Designing a minibinder against succinate dehydrogenase

The target is succinate dehydrogenase from Rhodobacterales, possibly a single domain of it.

Target sequence: MIRGSLFVVTFFVCACEDTTTVANSLANRSATAAVSEVLVLYVPEVSKPAVTNTADCIVKNSDLWELRRFAGDAVTGIDQATVALTTTVMERTETQTCINTTAESISAG

Starting binder sequence: MKKLTVEEFGKLVVDFLFEGDAEAVKEALKESGMTKEEALELLDKFVEKLRSKGLSPEDLKALKEIFAEIIEEAYQ

Predicted complex (target, then binder):
């Protein structure tokens, strides 16, 4: 009884903190899914073997607001705004560096 | 009274994932006029939609558990 009550209280409080950790992971996975879909459908210049890596680089170099937009689009469906945002982030120098570095690793292997 | 669409619910989920504002989710559910059972069905449909987009079963289960708890609190 007392352990059950304490567990429930602890779980409730930890659920808020655990929720943030789980939410961050879910947000990143959802954003990657949306960006991957954009690349497959709307950016044929990215080869299919490179899609996952390219999407990961885009998400890695997105700020919090952009991740939020990507995660929302994964849930609701991609549209023109998703494509524009993907392109914007992809064209950043940091994103291009990420893509080129990782693409060379994939090609070397 | 109009029920939330899966799209509208998904936006609430994303907002919660980034801000942790369970109150906003509860308020939207109350304004929708949906019953607790309808909200839980909507959650299931949302989870199924995310499964088709390739999210892992573990992520889907965690999301479902989090939002089932929020829904229960909204209707207490």
């Amino acid at each position: 009884m007392i352990r059950g009550s304490l567990f429930v209280v602890t779980f409730f409080v930890c659920a808020c903190e655990d929720t943030t950790t789980v939410a961050n992971s879910l947000a990143n996975r959802s954003a990657t899914a949306a960006v991957s879909e954009v690349l497959v459908l709307y950016v044929p210049e990215v080869s299919k073997p490179a899609v996952t890596n390219t999407a990961d680089c885009i998400v890695k170099n997105s700020d919090l607001w952009e991740l939020r937009r990507f995660a929302g689009d994964a849930v609701t469906g991609i549209d023109q705004a998703t494509v524009a945002l993907t392109t914007t982030v992809m064209e950043r120098t940091e994103t291009q560096t990420c893509i080129n570095t990782t693409a060379e690793s994939i090609s070397a292997g | 009274m109009k029920k939330l669409t899966v799209e509208e619910f998904g936006k609430l989920v994303v907002d919660f994932l980034f801000e942790g504002d369970a109150e906003a989710v509860k308020e939207a559910l109350k304004e929708s006029g949906m019953t607790k059972e309808e909200a839980l069905e909507l959650l299931d449909k949302f989870v199924e939609k995310l499964r088709s987009k390739g999210l892992s079963p573990e992520d889907l289960k965690a999301l479902k558990e989090i939002f089932a708890e929020i829904i229960e609190e909204a209707y207490q």

All structures and outcomes here are computational predictions, not measurements.

The first candidate changes binder Glu19 to Arg and Leu50 to Met. Glu19 forms a salt bridge with the target's Arg68, and Leu50 rests against its Val75. Once both substitutions are made, the binder is predicted to grip about as tightly as before. The complex cannot be modelled reliably, however, so the tie is weak evidence that either is harmless. The starting sequence remains the working design.

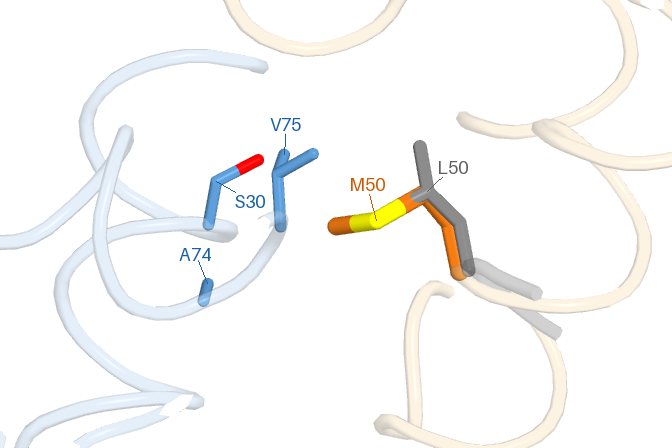
Leu50 to Met near target Ser30, Ala74 and Val75, with the old side chain gray, the new one orange and target residues blue. The close-ups each come from a single predicted structure, whose polar contacts are dashed; the description keeps to bonds found in a majority of the models.

Next come binder Met1 to Asn, Glu7 to Asp, Gly20 to His and Leu63 to Ile. Only Leu63 has a steady contact, with the target's Leu26. The bottom line is greatly improved predicted binding, and all four are kept. His20, in a loop, lies against target Thr20 and hydrogen-bonds to Asn24, while Ile63 preserves the Leu26 contact. Binder Lys49 also gains a hydrogen bond to the backbone of target Val75. Histidine, supplying a polar ring where glycine offers no side chain, is a plausible contributor.

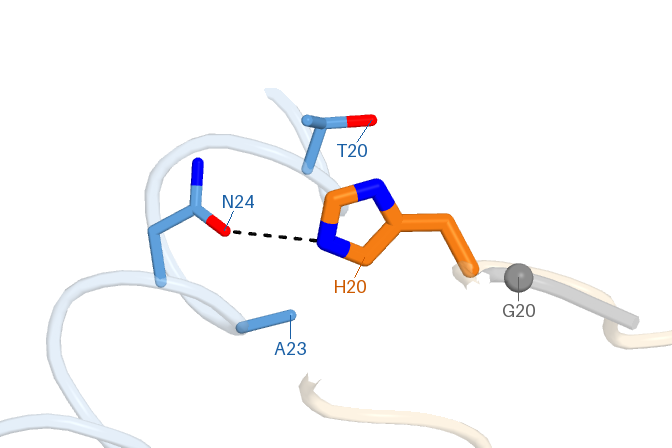
Gly20 to His beside target Thr20, Ala23 and Asn24.

Binder Leu17, which touches target Ala23, Leu26 and Ala27, now goes to Gln, as does His20, the partner of target Thr20 and Asn24. Should these substitutions be made, recognition is predicted to deteriorate sharply, so neither is kept. Gln17 loses Ala23, Gln20 only grazes that same target residue, and binder Phe16 leaves target Thr19. An amide probably suits the nonpolar patch poorly, and at position 20 it does not reproduce histidine's hydrogen bond.

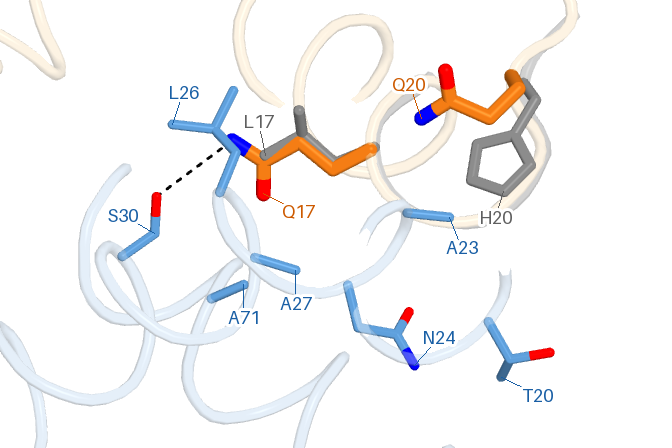
Leu17 to Gln and His20 to Gln, with target Thr20, Ala23, Asn24, Leu26 and Ala27.

Another candidate makes binder Val14 to Ala, His20 to Ala and Asp59 to Leu. Val14 sits against target Ala71, Gly72 and Val75, His20 bonds to Asn24, and Asp59 touches Leu26 and forms a salt bridge with Arg29. Taken as a set, these appear to strongly disfavor predicted binding and are dropped. No dependable structure emerges, but removing nonpolar bulk, a hydrogen bond and a charge pair together could explain the loss.

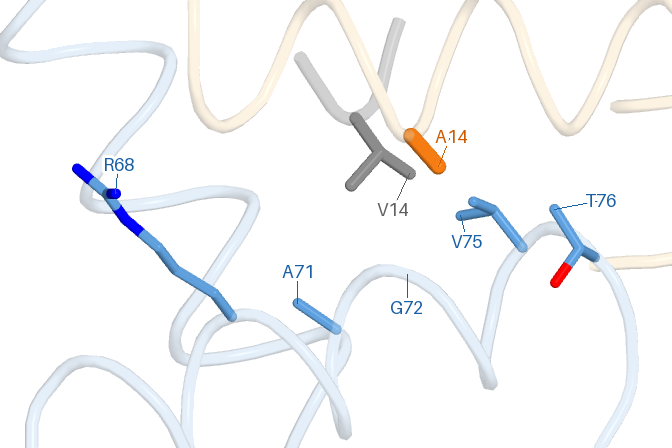
Val14 to Ala facing target Ala71, Gly72 and Val75.

Now consider binder Gly10 to Trp, Leu55 to Gln and Ile66 to Tyr. The original residues respectively skim target Val75, lean on Arg29 and touch Val22. Once these are made, the binder is expected to grip far more loosely than the working design, which stands. Its placement is uncertain, so crowding by the large new rings is only a guess.

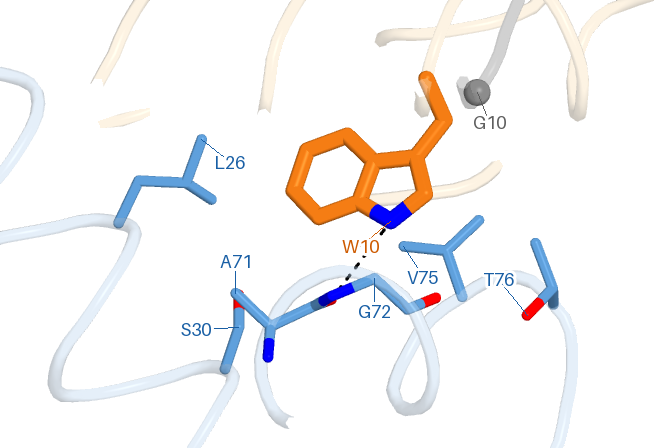
Gly10 to Trp near target Ala71, Gly72, Val75 and Thr76.

Binder Leu17 to Thr is paired with Lys49 to Leu. Leu17 covers target Ala23, Leu26 and Ala27, and Lys49 hydrogen-bonds to the Val75 backbone. The bottom line is much poorer predicted binding, and both are discarded. There is no trustworthy model, but leucine's side chain cannot donate lysine's hydrogen bond, and threonine, like glutamine, may be too polar for position 17.

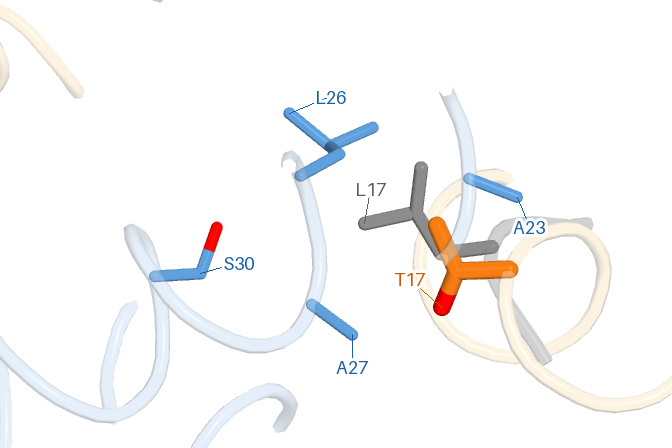
Leu17 to Thr beside target Ala23, Leu26 and Ala27.

The following candidate takes binder Lys11 to Leu, Leu50 to Phe and Lys53 to Ala. Lys11 has no stable partner, Leu50 now just brushes target Ala74 and Val75, and Lys53 grazes Ala33, Glu37, Ala74 and Gly77. Should all three be made, recognition is predicted to improve, and they enter the working design. Leu11 settles against target Gly72 and Thr76, Phe50 presses on Ala74 and Val75, and Ala53 only skims Ala33. Better nonpolar coverage of this stretch of small target residues likely helps.

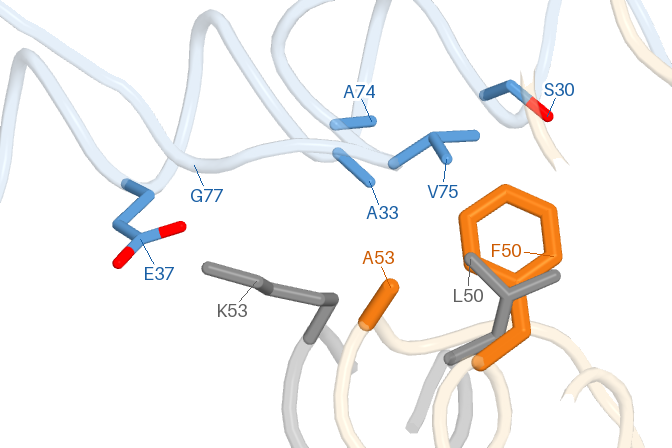
Leu50 to Phe and Lys53 to Ala, with target Ala33, Glu37, Ala74 and Val75.

Binder Leu11, against target Gly72 and Thr76, then reverts to Lys, while His20, against Thr20 and Asn24, goes to Pro. Taken together, these appear to strongly disfavor binding in the model and are not kept. Lys11 finds no steady contact, and Pro20 still meets target Thr20 but has no donor for Asn24. Either loss could matter.

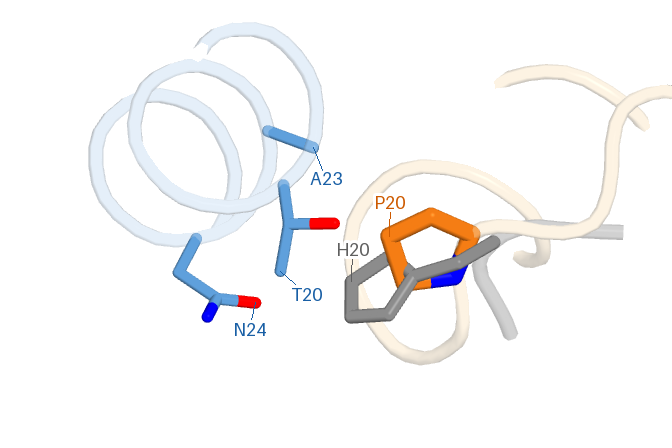
His20 to Pro beside target Thr20, Ala23 and Asn24.

Next are binder Asp7 to Tyr, Leu55 to Tyr and Asp59 to Val. Asp7 now touches target Thr76, Leu55 lies along Arg29, and Asp59 meets Leu26 and pairs with Arg29's charge. Once these are made, the predicted grip is far looser, and the working design stays. No reliable arrangement is found, though valine, like leucine earlier, cannot form the salt bridge.

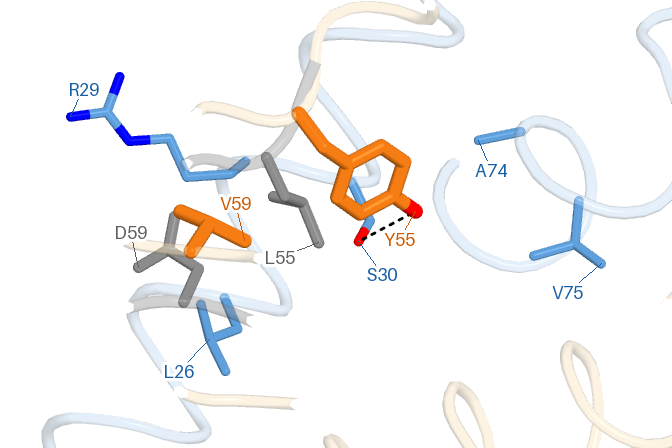
Asp59 to Val and Leu55 to Tyr near target Leu26, Arg29 and Ser30.

Binder Glu19 to Asp comes with Lys61 to Glu. Glu19 both lies against target Arg68 and forms a salt bridge with it, while Lys61 has no lasting contact. The bottom line is improved predicted binding, and both are carried forward. Asp19 keeps the salt bridge without the packing, and Glu61 finds no partner. A shorter acid may hold the charge pair with less flexibility, but the contacts do not establish why the candidate gains.

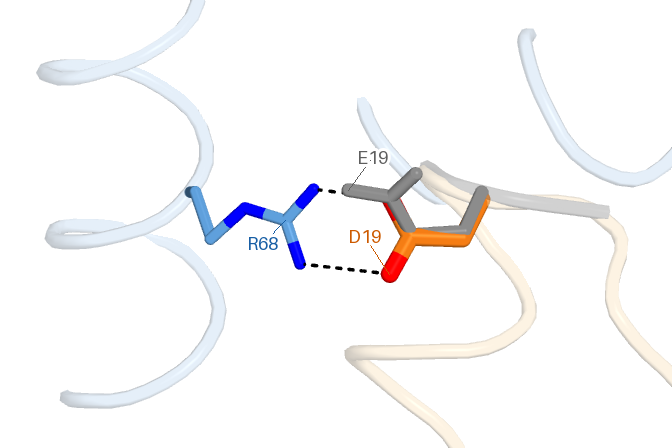
Glu19 to Asp beside target Arg68.

Two aromatic positions follow, with binder Phe16 to Tyr and Phe46 to His. They touch target Thr19 and Val75, respectively. Should both be made, recognition is expected to deteriorate, so they are set aside. Tyr16 only skims target Thr19 and Ala23, while His46 still reaches Val75. Binder Ala53 gains target Ala74, but Phe50 loses it, Lys49 loses its hydrogen bond and Leu55 leaves target Arg29. The more polar rings may unsettle how the binder's helices sit.

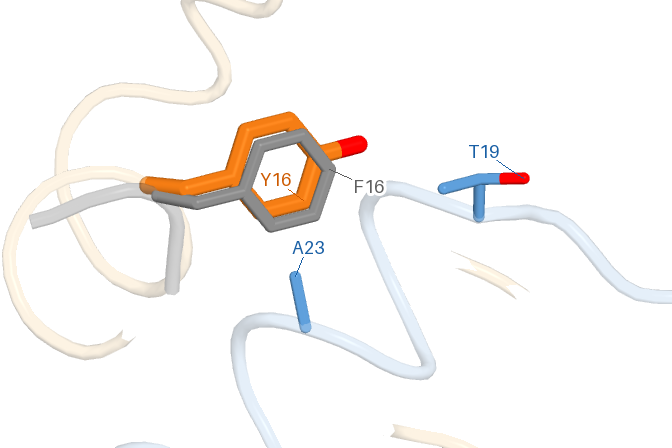
Phe16 to Tyr near target Thr19 and Ala23.

Binder Leu55 to Pro is tried with Asp59 to Leu. Both original residues touch target Arg29, with Asp59 supplying the salt bridge and also meeting Leu26. Taken as a pair, these appear to strongly disfavor predicted binding and are dropped. Pro55 makes no steady contact, and Leu59 touches Arg29 without pairing with its charge. Farther off, binder Phe18 loses target Leu64, and His20 loses its bond to Asn24. The acid at 59 may help position the whole binder, although proline could also distort its loop.

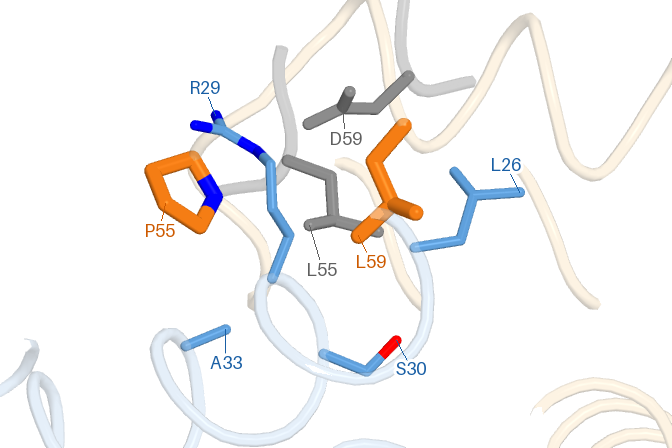
Asp59 to Leu and Leu55 to Pro, with target Leu26, Arg29, Ser30 and Ala33.

Binder Ser52 to Lys and Gln76 to Asn alter residues with no steady hold on the target. Once both are made, the binder is predicted to grip more tightly, and this becomes the working design. Neither new residue engages the target, and binder Leu55 slips off target Arg29, suggesting that contact is dispensable. The contacts leave the gain unexplained.

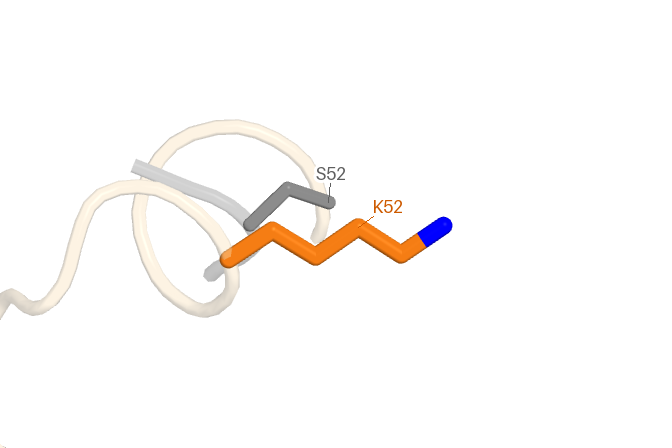
Ser52 to Lys, with no target residue near enough to draw.

Binder Asp7, resting on target Thr76, now returns to Glu, and Val13, which has no regular target partner, goes to Phe. The bottom line is poorer predicted binding, and neither is retained. Glu7 merely brushes target Val75 and Thr76, Phe13 grazes Leu26, and binder Lys49 loses its backbone hydrogen bond. The added bulk may displace useful contacts while supplying only marginal ones.

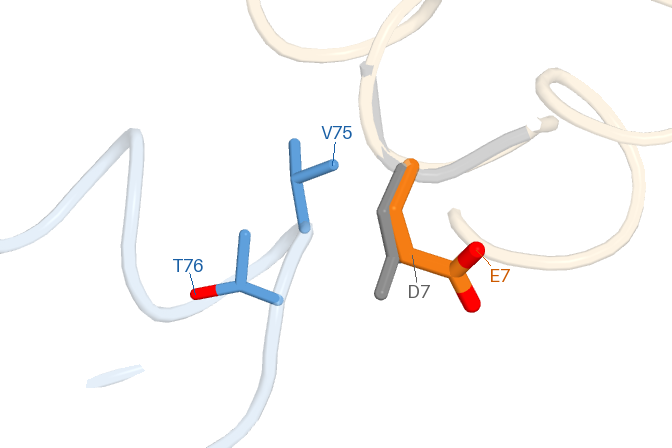
Asp7 to Glu near target Val75 and Thr76.

Another candidate combines binder Asp7 to Gly, Phe18 to His and Ala62 to Leu. Asp7 touches target Thr76, Phe18 nestles among Ala27, Leu64, Leu67, Arg68 and Ala71, and Ala62 skims Val22 and Leu26. Should these be made, recognition is predicted to deteriorate greatly, leaving the working design unchanged. The complex is too uncertain to read, but a polar histidine in Phe18's largely hydrophobic site is a reasonable suspect.

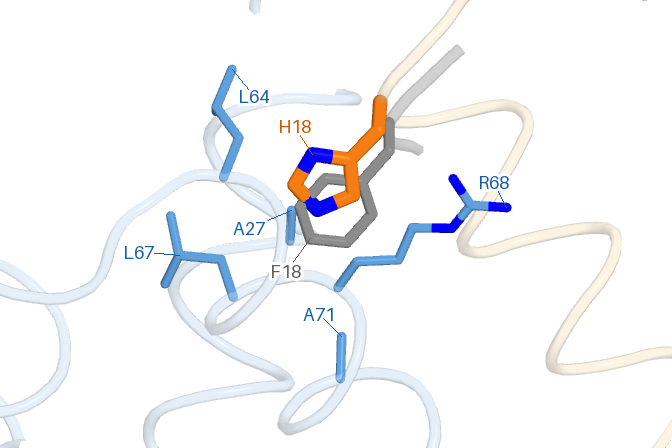
Phe18 to His among target Ala27, Leu64, Leu67, Arg68 and Ala71.

Binder Leu11 to His accompanies Ile63 to Phe. Leu11 currently covers target Gly72, Val75 and Thr76, and Ile63 meets Leu26. Taken together, these appear to strongly disfavor modelled binding and are discarded. His11, like lysine before it, makes no stable contact, Phe63 only grazes target Leu26, and binder Asp7 loses target Thr76. Both sites seem better served by branched aliphatic side chains.

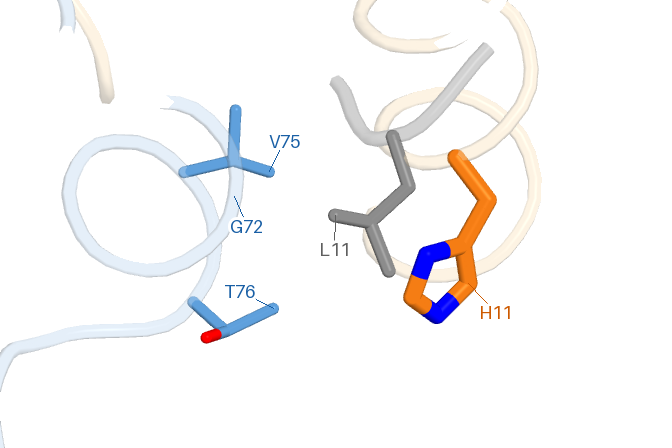
Leu11 to His near target Gly72, Val75 and Thr76.

Binder Phe46 to Val is combined with Lys49 to Arg. Phe46 lies against target Val75, and Lys49 hydrogen-bonds to that residue's backbone. Once both are made, the predicted grip is tighter than the working design's, and both are kept. Val46 has no steady target contact, but Arg49 preserves the hydrogen bond and also lies against Val75. Binder Ala53 takes over target Ala74 from Phe50, and Leu11 gives up Val75. Arginine may cover both jobs, with the smaller valine making room.

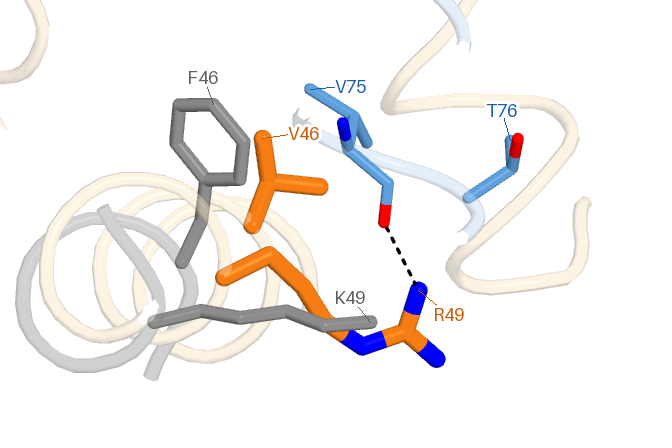
Lys49 to Arg and Phe46 to Val, with target Val75 and Thr76.

That candidate is the best overall, predicted to bind far better than the starting design, with a confidently modelled interface.

Final binder sequence: NKKLTVDEFGLLVVDFLFDHDAEAVKEALKESGMTKEEALELLDKVVERFRKAGLSPEDLEAIKEIFAEIIEEAYN

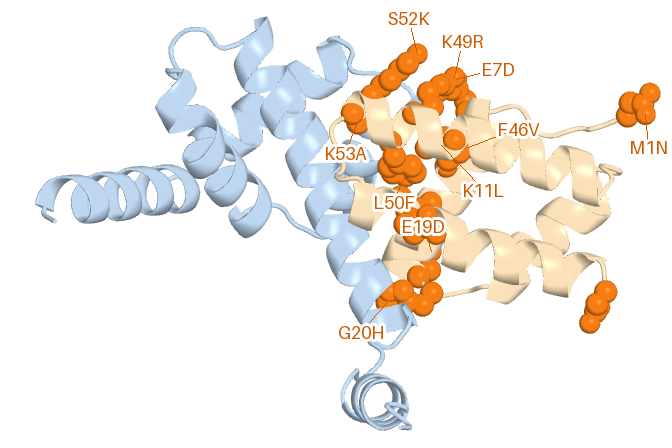
The final complex, with the target pale blue, the binder pale orange and side chains that differ from the start as orange spheres.

The predictions favor nonpolar coverage of the target's helices. Binder Leu17 covers target Ala23, Leu26 and Ala27, with Ile63 also on Leu26, and Phe18 sits among target Ala27, Leu67, Arg68 and Ala71. Binder Val14, Leu11, Phe50 and Ala53 cover the target's Ala71, Gly72, Ala74, Val75 and Thr76, with the short Asp7 also touching Thr76.

Around these, the favored polar residues are acids at binder positions 15 and 19 for target Arg68, aspartate at 59 for target Arg29, histidine at 20 for target Asn24, and a long hydrogen-bond donor such as arginine at 49 for the backbone of target Val75.

The predictions argue against polar replacements at binder positions 11, 17 and 18, removing the acid at 59 or the histidine at 20, and adding large rings at 10, 13, 63 or 66. Because every candidate combines substitutions, these preferences are inferences, firmest where a pattern recurs, as at positions 11, 17, 20 and 59.